Side-chain replacements in a minibinder against an isopropylmalate dehydratase subunit

The target is the small subunit of 3-isopropylmalate dehydratase from Halobacteria.

Target sequence: MAFEGTAHTFGDDVNTDYITPSDYFGLPYEEIATHLFEPIDPDFSARFEPGDVVVAGENFGSGSSRETAPKALAVAGVSVVVAESFARLFYRNGIAIGLPVVTCPGVTDAVSQGDTVSVDLGGQTLTNLTTGETLSTEPMPAEIRSIFDAGGLLAHYEQHPDGLTLD

Starting binder sequence: SRAERLRRILRRPLRRNREHARTPQESQNVFLDGLEEFQEIIREIREEGEDGGDDEEVEEEIREAREEFREFLREFWEQFGEVVERERQ

Predicted complex (target, then binder):
């Protein structure tokens, strides 16, 4: 399972209020998804294309236990979020709803805004196709990759009620 | 062994799920708890391997831990299915 797209880079401690501003709570997810990162990157929606990658520093997704931020990122078409580390509850919610979340030490030093990156979950690599640099990502079990492919744990159950698919 | 420790740690979330989970959301937390414990064990195995461990022993420990996690997933999946089907009724 691999993702390729343009990287949109952020720093440390990007909390959920920066990802999904509370001004838009209660709106359909498709509308919330058009306002991603507004407080810290007002041009994000103008340059973002579905399939692109979010790259971030430490503690991405802090502040709220709500599924709003991971869900809105998925609805916008973010293919994967790669970070130095994630807030615990954001990471858990991402996996639960099928947003690929990948820990990659050194990613903020290796990837600049606008670089093309390829993230291979099975191969446990991030490759910066713009620079040629390759990093190792934290492993993700095949069972979890199946959950990402299905769009979340409940979605996987609805597609394959007899069990998690293993390769 | 670390695999035996993981097996013991994973029994508690499964029991809690069986006895207390009423919604798919509550049951989903059990899955996430199990994944977290598995990932922590894997990190421990790899850290000790970096401190001069035998590569074959590291791979064997990872394989054993994966087997325990797969057993957890099979039991979890049955329980999750029961919760999902109950809510649909």
């Amino acid at each position: 399972m691999a993702f390729e797209g343009t990287a949109h880079t952020f720093g440390d401690d990007v909390n959920t209020d920066y990802i999904t501003p509370s001004d838009y709570f209660g709106l359909p997810y498709e509308e919330i998804a058009t306002h991603l990162f507004e407080p810290i990157d007002p041009d994000f929606s103008a340059r973002f294309e579905p399939g692109d990658v979010v790259v971030a520093g430490e503690n991405f997704g802090s502040g709220s236990s709500r599924e709003t931020a991971p869900k809105a990122l998925a609805v916008a078409g973010v293919s994967v979020v790669v970070a130095e580390s994630f807030a615990r509850l954001f990471y858990r919610n991402g996996i639960a709803i099928g947003l690929p979340v990948v820990t990659c030490p050194g990613v903020t030093d290796a990837v600049s805004q606008g670089d093309t990156v390829s993230v291979d979950l099975g191969g446990q690599t991030l490759t910066n196709l713009t620079t040629g640099e390759t990093l190792s990502t934290e492993p993700m079990p095949a069972e979890i990759r199946s959950i990402f492919d299905a769009g979340g744990l409940l979605a996987h159950y609805e597609q394959h009620p007899d069990g998690l698919t293993l390769d | 062994s670390r695999a035996e420790r993981l097996r013991r740690i994973l029994r508690r979330p499964l029991r809690r799920n069986r006895e207390h989970a009423r919604t798919p959301q509550e049951s989903q937390n059990v899955f996430l708890d199990g994944l977290e414990e598995f990932q922590e064990i894997i990190r421990e195995i790899r850290e000790e391997g970096e401190d001069g461990g035998d590569d074959e022993e590291v791979e064997e420990e990872i394989r054993e831990a994966r087997e325990e996690f797969r057993e957890f997933l099979r039991e979890f999946w049955e329980q999750f299915g029961e919760v999902v089907e109950r809510e649909r009724q």

All structures and binding effects described here are computed predictions, not experimental measurements.

The first candidate carries Leu73Ile, in the binder's third helix, where leucine rests against the target's Glu143 and Leu164. Predicted affinity is essentially unchanged, and the starting design remains the running best. Isoleucine touches the same residues, so moving the branch point without changing size seems to matter little.

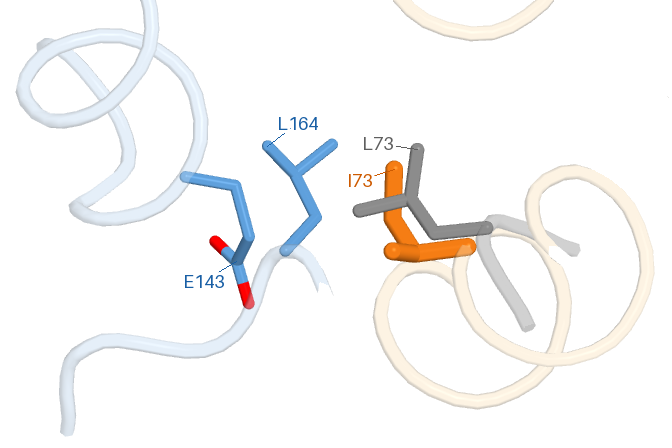
Leu73Ile beside target Glu143 and Leu164, with the old side chain in gray, the new one in orange and target residues in blue. These views use one predicted model apiece and draw its polar contacts as dashes; a bond that most other predictions lack is treated as absent in the text.

Glu36Met alters the second helix, at a glutamate that forms salt bridges with the target's Arg88 and Arg92. The replacement is predicted to weaken binding and is dropped. Methionine lies against both arginines and target Tyr91, but it is uncharged, and that packing apparently cannot make up for the lost salt bridges.

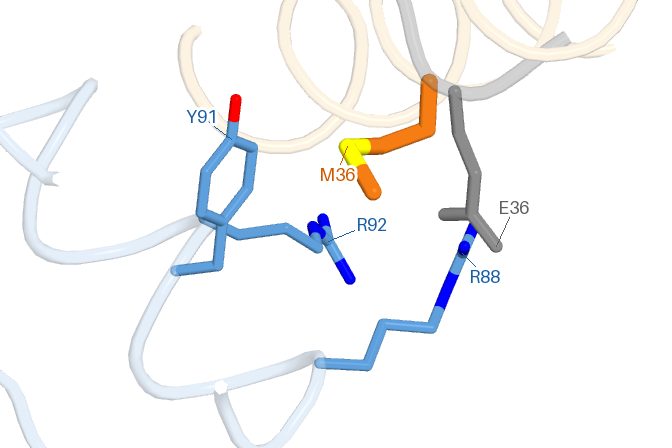
Glu36Met with target Arg88, Tyr91 and Arg92.

Leu32Ala/Glu36Pro changes the same glutamate together with a nearby leucine, which packs against target Arg92 and Ile95 and makes a backbone hydrogen bond to Arg92. The predicted effect is strongly negative, and the pair is discarded. No reliable bound arrangement emerges. Alanine offers less packing surface, while proline removes the charge and tends to disrupt helices, but their contributions cannot be separated.

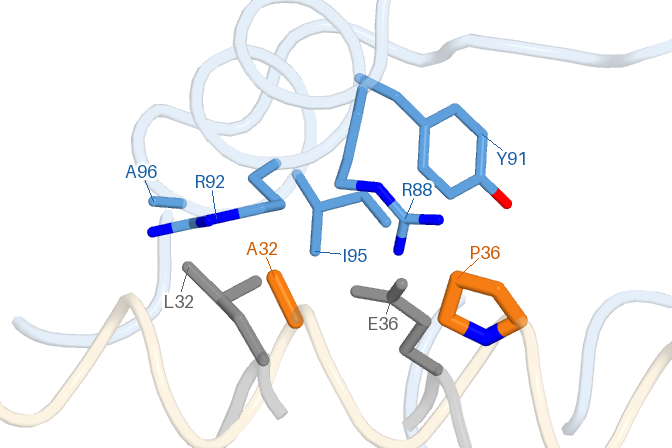
Leu32Ala/Glu36Pro with target Arg88, Tyr91, Arg92, Ile95 and Ala96.

Glu36Arg reverses the charge of the residue that pairs with target Arg88 and Arg92. This candidate is expected to be a much weaker binder and is not kept. Again the complex cannot be modelled with confidence, plausibly because the new arginine is repelled by the target's arginines.

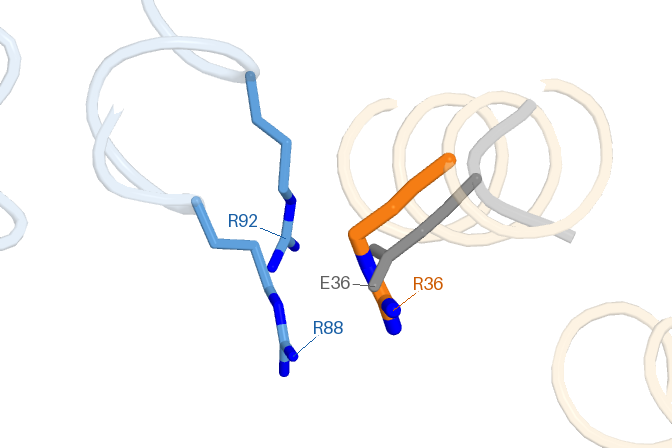
Glu36Arg with target Arg88 and Arg92.

In the third helix, Arg66Gly removes a side chain that forms a salt bridge with target Glu143. The replacement is predicted to be harmless, though without benefit, so the running best stands. Glycine makes no lasting contact with the target, which suggests that this salt bridge contributes little.

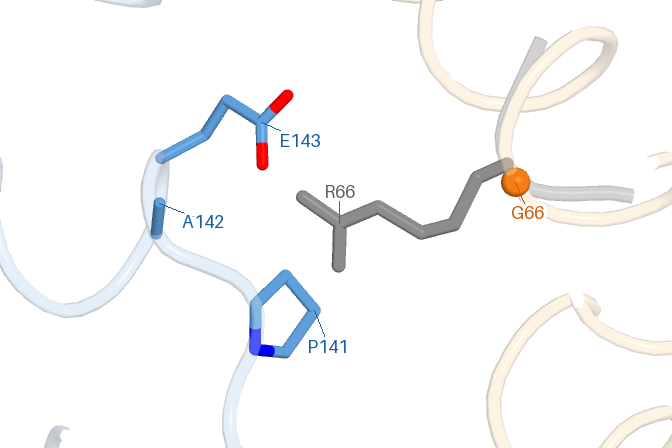
Arg66Gly near target Pro141, Ala142 and Glu143.

Arg66Leu puts a hydrophobic residue in place of that same partner of target Glu143. Predicted affinity again holds level, and arginine stays. Leucine finds no stable contact either. Similar results from such different side chains suggest a peripheral position, where solvent may screen a charge pair.

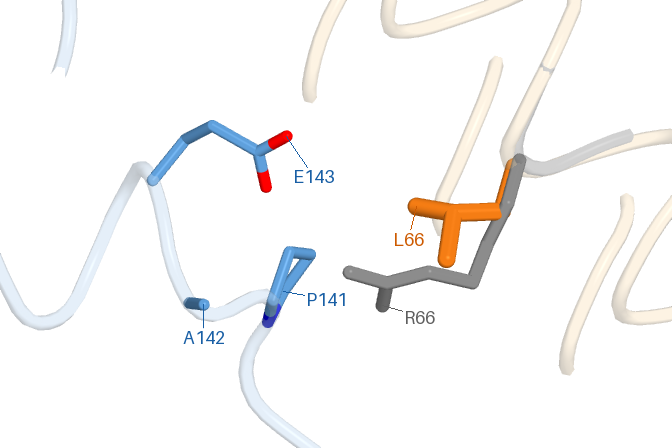
Arg66Leu near target Pro141, Ala142 and Glu143.

Gln39Trp, in the second helix, replaces a glutamine that hydrogen-bonds to target Tyr91. Predicted affinity decreases, and the candidate is set aside. Tryptophan loses that bond and lies against Pro139 and Pro141 in a target loop. Its large, rigid ring may fit poorly there, despite the added contact.

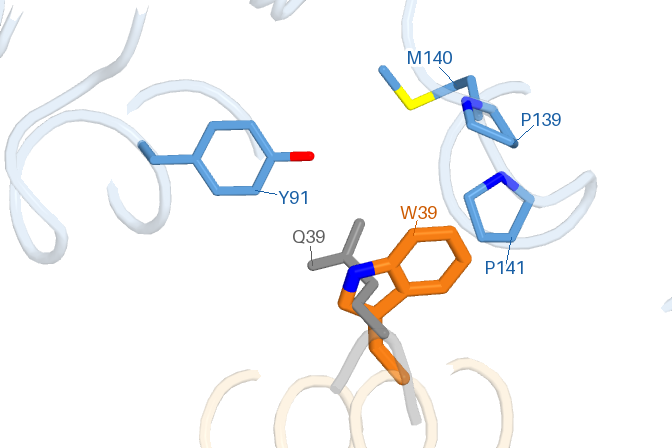
Gln39Trp with target Tyr91, Pro139, Met140 and Pro141.

Trp77Arg changes a third-helix residue that touches target Leu153, His156, Tyr157, Gly163 and Leu164 and hydrogen-bonds to the backbone of Pro161. The replacement is predicted to strengthen binding, and this candidate becomes the running best. Arginine lies against Tyr157 and Gly163 and hydrogen-bonds to the backbone of target His160. Elsewhere, binder Leu35, Gln39 and Ile42 gain contacts with the target's Pro139 to Pro141 stretch, while binder Leu73 loses its packing. A flexible hydrogen-bond donor may suit the loop around His160 and let the binder settle differently.

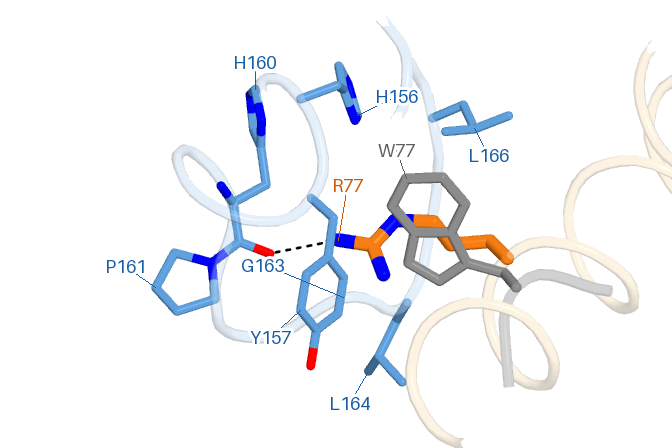
Trp77Arg with target His156, Tyr157, His160, Pro161, Gly163 and Leu164.

The next candidate adds Pro13Leu/Leu35Phe. Pro13, in the binder's first helix, has no regular contact with the target, while Leu35, in the second, touches target Ile95, Pro141 and Ile144. The predicted effect is positive, and both replacements enter the running best. Leu13 also stays clear of the target, whereas Phe35 keeps the old contacts and adds Tyr91 and Met140. Binder Leu73 regains its packing, and the contacts of Gln39 and Ile42 with target Pro139 disappear. The ring may fill a hydrophobic patch more fully, and removing proline may steady the first helix, but this candidate alone cannot apportion the credit.

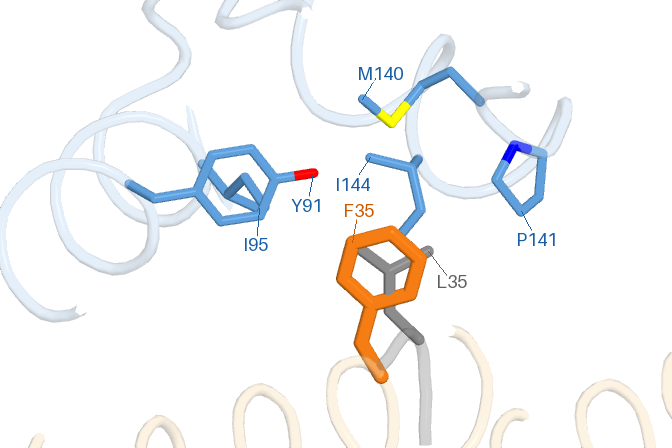
Leu35Phe with target Tyr91, Ile95, Met140, Pro141 and Ile144.

Phe69Trp enlarges a third-helix residue that has no consistent target contact in the running best. Predicted affinity increases, so the replacement is carried forward. Tryptophan only grazes target Glu143 and Ile144, and binder Glu36 gains packing against target Arg92. These small changes do not clearly explain the result.

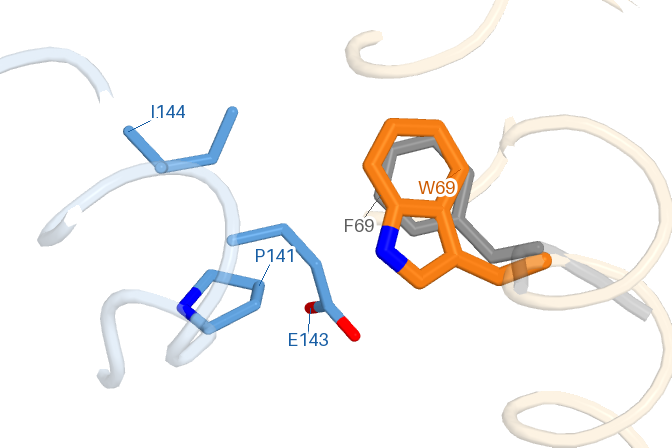
Phe69Trp with target Pro141, Glu143 and Ile144.

Leu73Phe introduces a ring where leucine now leans on target Glu143. This candidate is expected to be a stronger binder and takes over as the running best. Phenylalanine reaches target His156 and Leu164 as well as Glu143. In addition, binder Trp69 settles against target Pro141, Gln39 packs against Tyr91, and Arg43 forms a salt bridge with Glu138. Since isoleucine made no difference here, the gain probably comes from the ring's greater reach and surface.

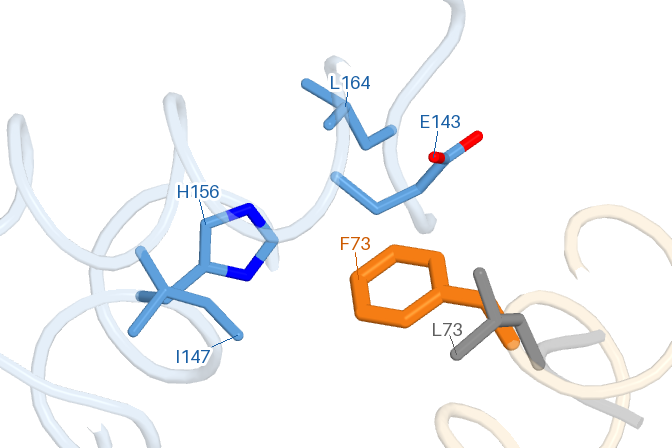
Leu73Phe with target Glu143, Ile147, His156 and Leu164.

Glu36Val places a short, branched side chain at the position bridging target Arg88 and Arg92. Predicted affinity decreases sharply, and glutamate is retained. Valine makes no sustained target contact, and binder Gln39 no longer packs against Tyr91. Valine supplies neither the charge nor the length of glutamate, which may be why it fares worse than methionine did.

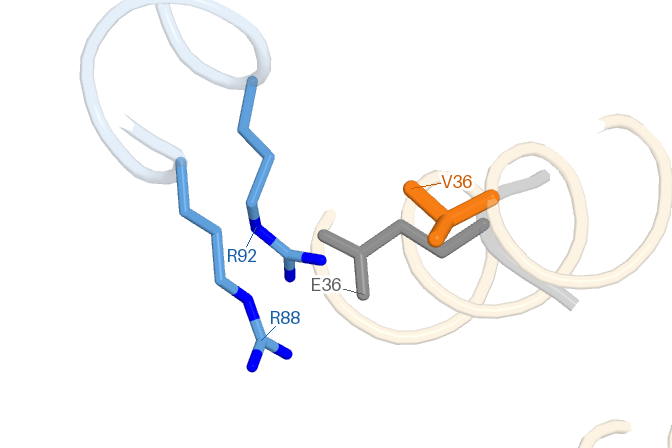
Glu36Val with target Arg88 and Arg92.

Phe35Tyr adds a hydroxyl to the ring that sits among target Tyr91, Ile95, Met140, Pro141 and Ile144. The predicted effect is neutral, leaving the running best in place. Tyrosine keeps all these contacts except Met140. Binder Arg43 loses its salt bridge, and Arg77 gains a hydrogen bond to target His156. The shared aromatic ring seems to do most of the work.

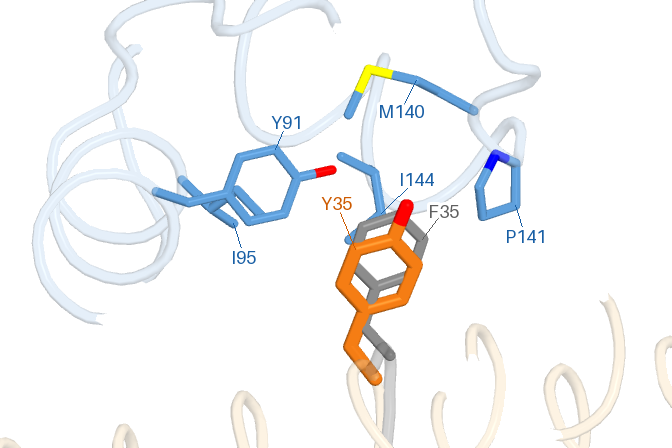
Phe35Tyr with target Tyr91, Ile95, Met140, Pro141 and Ile144.

Val84Ile lengthens a side chain late in the third helix, where valine touches target Leu154 and Tyr157. Predicted affinity stays about the same, and valine is kept. Isoleucine meets the same partners, so there appears to be room for an extra carbon but little to gain from it.

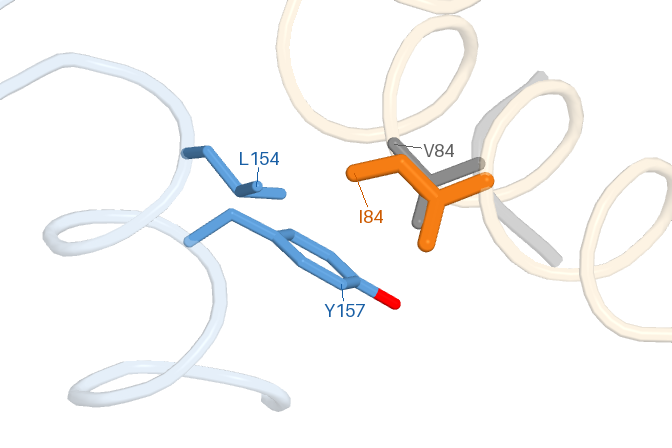
Val84Ile with target Leu154 and Tyr157.

Trp69Phe restores the original residue at a position where tryptophan now packs against target Pro141, Glu143 and Ile144 and hydrogen-bonds to Glu143. The reversal is predicted to be harmless, but tryptophan stays in the running best. Phenylalanine still touches Pro141 and Glu143, without the hydrogen bond or the Ile144 contact. Tryptophan's earlier predicted advantage does not recur, perhaps because either ring reaches the target once binder Phe73 is present.

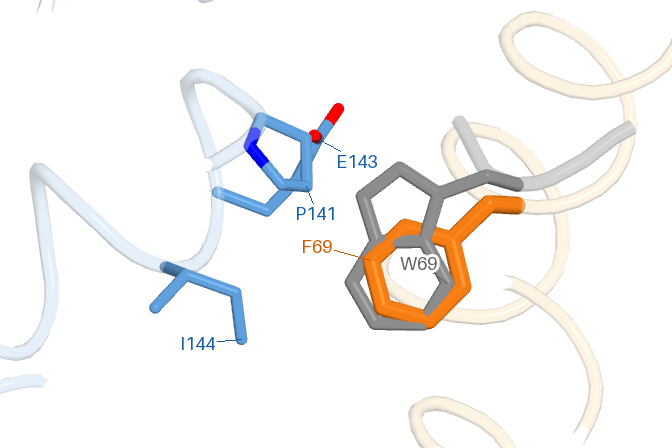
Trp69Phe with target Pro141, Glu143 and Ile144.

Leu32Pro alters the second-helix leucine lying against target Arg92 and Ile95. It is predicted to be very harmful and is not adopted. Proline still touches both residues, but its neighbors suffer. Binder Glu36 loses its salt bridge to Arg92, Asn29 loses a backbone hydrogen bond to the same arginine, and Gln28 parts from target Leu153. Proline lacks the amide hydrogen that helical bonding requires, so a local distortion is the likely cause.

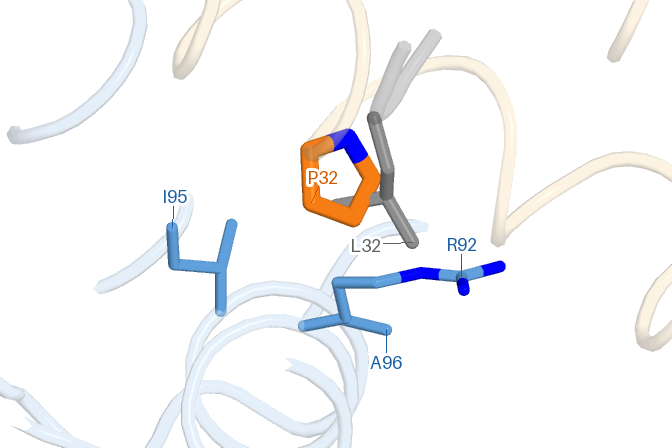
Leu32Pro with target Arg92, Ile95 and Ala96.

Phe35Leu returns to leucine where the ring contacts target Tyr91, Ile95, Met140, Pro141 and Ile144. The predicted effect is negative, so phenylalanine remains. Leucine holds on to only Pro141 and Ile144, and binder Trp69 loses its packing against target Glu143. Because binder Leu13 is unchanged, this candidate isolates position 35 and supports a contribution from the ring to the earlier paired gain. It does not reveal whether Leu13 also helps.

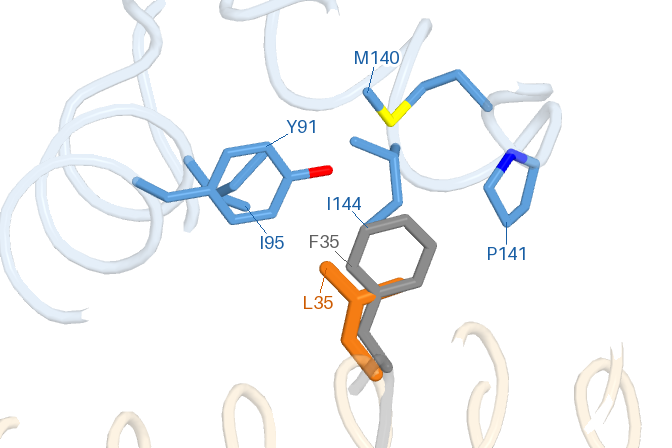
Phe35Leu with target Tyr91, Ile95, Met140, Pro141 and Ile144.

Gln39Met replaces the glutamine that both packs against and hydrogen-bonds to target Tyr91. Predicted affinity hardly moves, and the running best is unchanged. Methionine lies against target Glu138 instead, while binder Arg77 gains a hydrogen bond to His156. The bond to Tyr91 thus seems dispensable, and tryptophan's poorer showing here more likely reflects its bulk or rigidity.

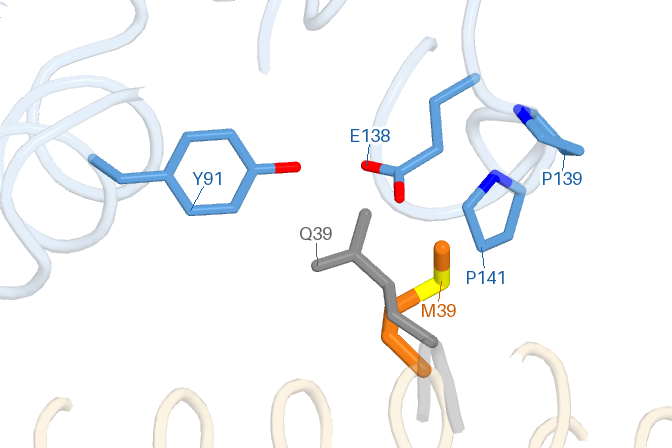
Gln39Met with target Tyr91, Glu138, Pro139 and Pro141.

The best design overall carries Pro13Leu/Leu35Phe/Phe69Trp/Leu73Phe/Trp77Arg. It is expected to be a much stronger binder than the starting design, and its interface is modelled with confidence.

Final binder sequence: SRAERLRRILRRLLRRNREHARTPQESQNVFLDGFEEFQEIIREIREEGEDGGDDEEVEEEIREAREEWREFFREFREQFGEVVERERQ

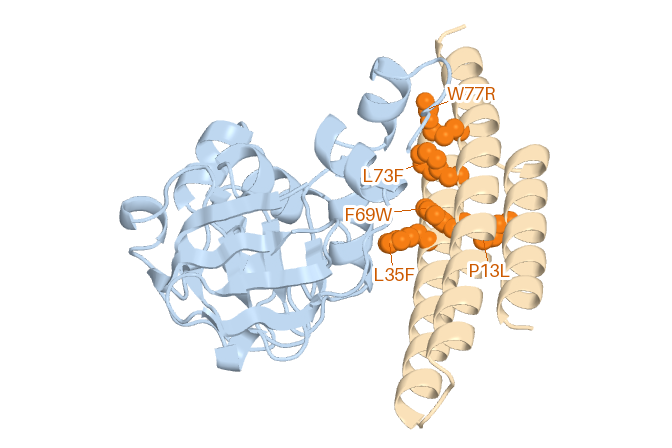
The whole final complex, with the target in pale blue, the binder in pale orange and the side chains that differ from the start as orange spheres.

The predictions favor a binder whose second and third helices combine hydrophobic packing with well-placed charges. On the second helix, position 36 needs a negative charge facing target Arg88 and Arg92, and binder Asp33 also pairs with Arg92. Position 35 prefers an aromatic ring, phenylalanine or tyrosine, against target Tyr91, Ile95, Pro141 and Ile144. Leu32 packs alongside, and position 39 accepts a slender, flexible side chain such as glutamine or methionine.

On the third helix, the predictions favor phenylalanine at 73, reaching target His156 and Leu164, and arginine at 77, bonding to the backbone of target His160. Position 69 takes either tryptophan or phenylalanine in the final setting, 84 takes valine or isoleucine, and 66 is tolerant. Binder Phe31, Phe76 and Phe80 cover the surface around target Leu153, although their importance is untested. The choices predicted to weaken binding, and so to avoid, are a neutral or positive residue at 36, proline at 32, leucine in place of the ring at 35, and the bulk of tryptophan at 39.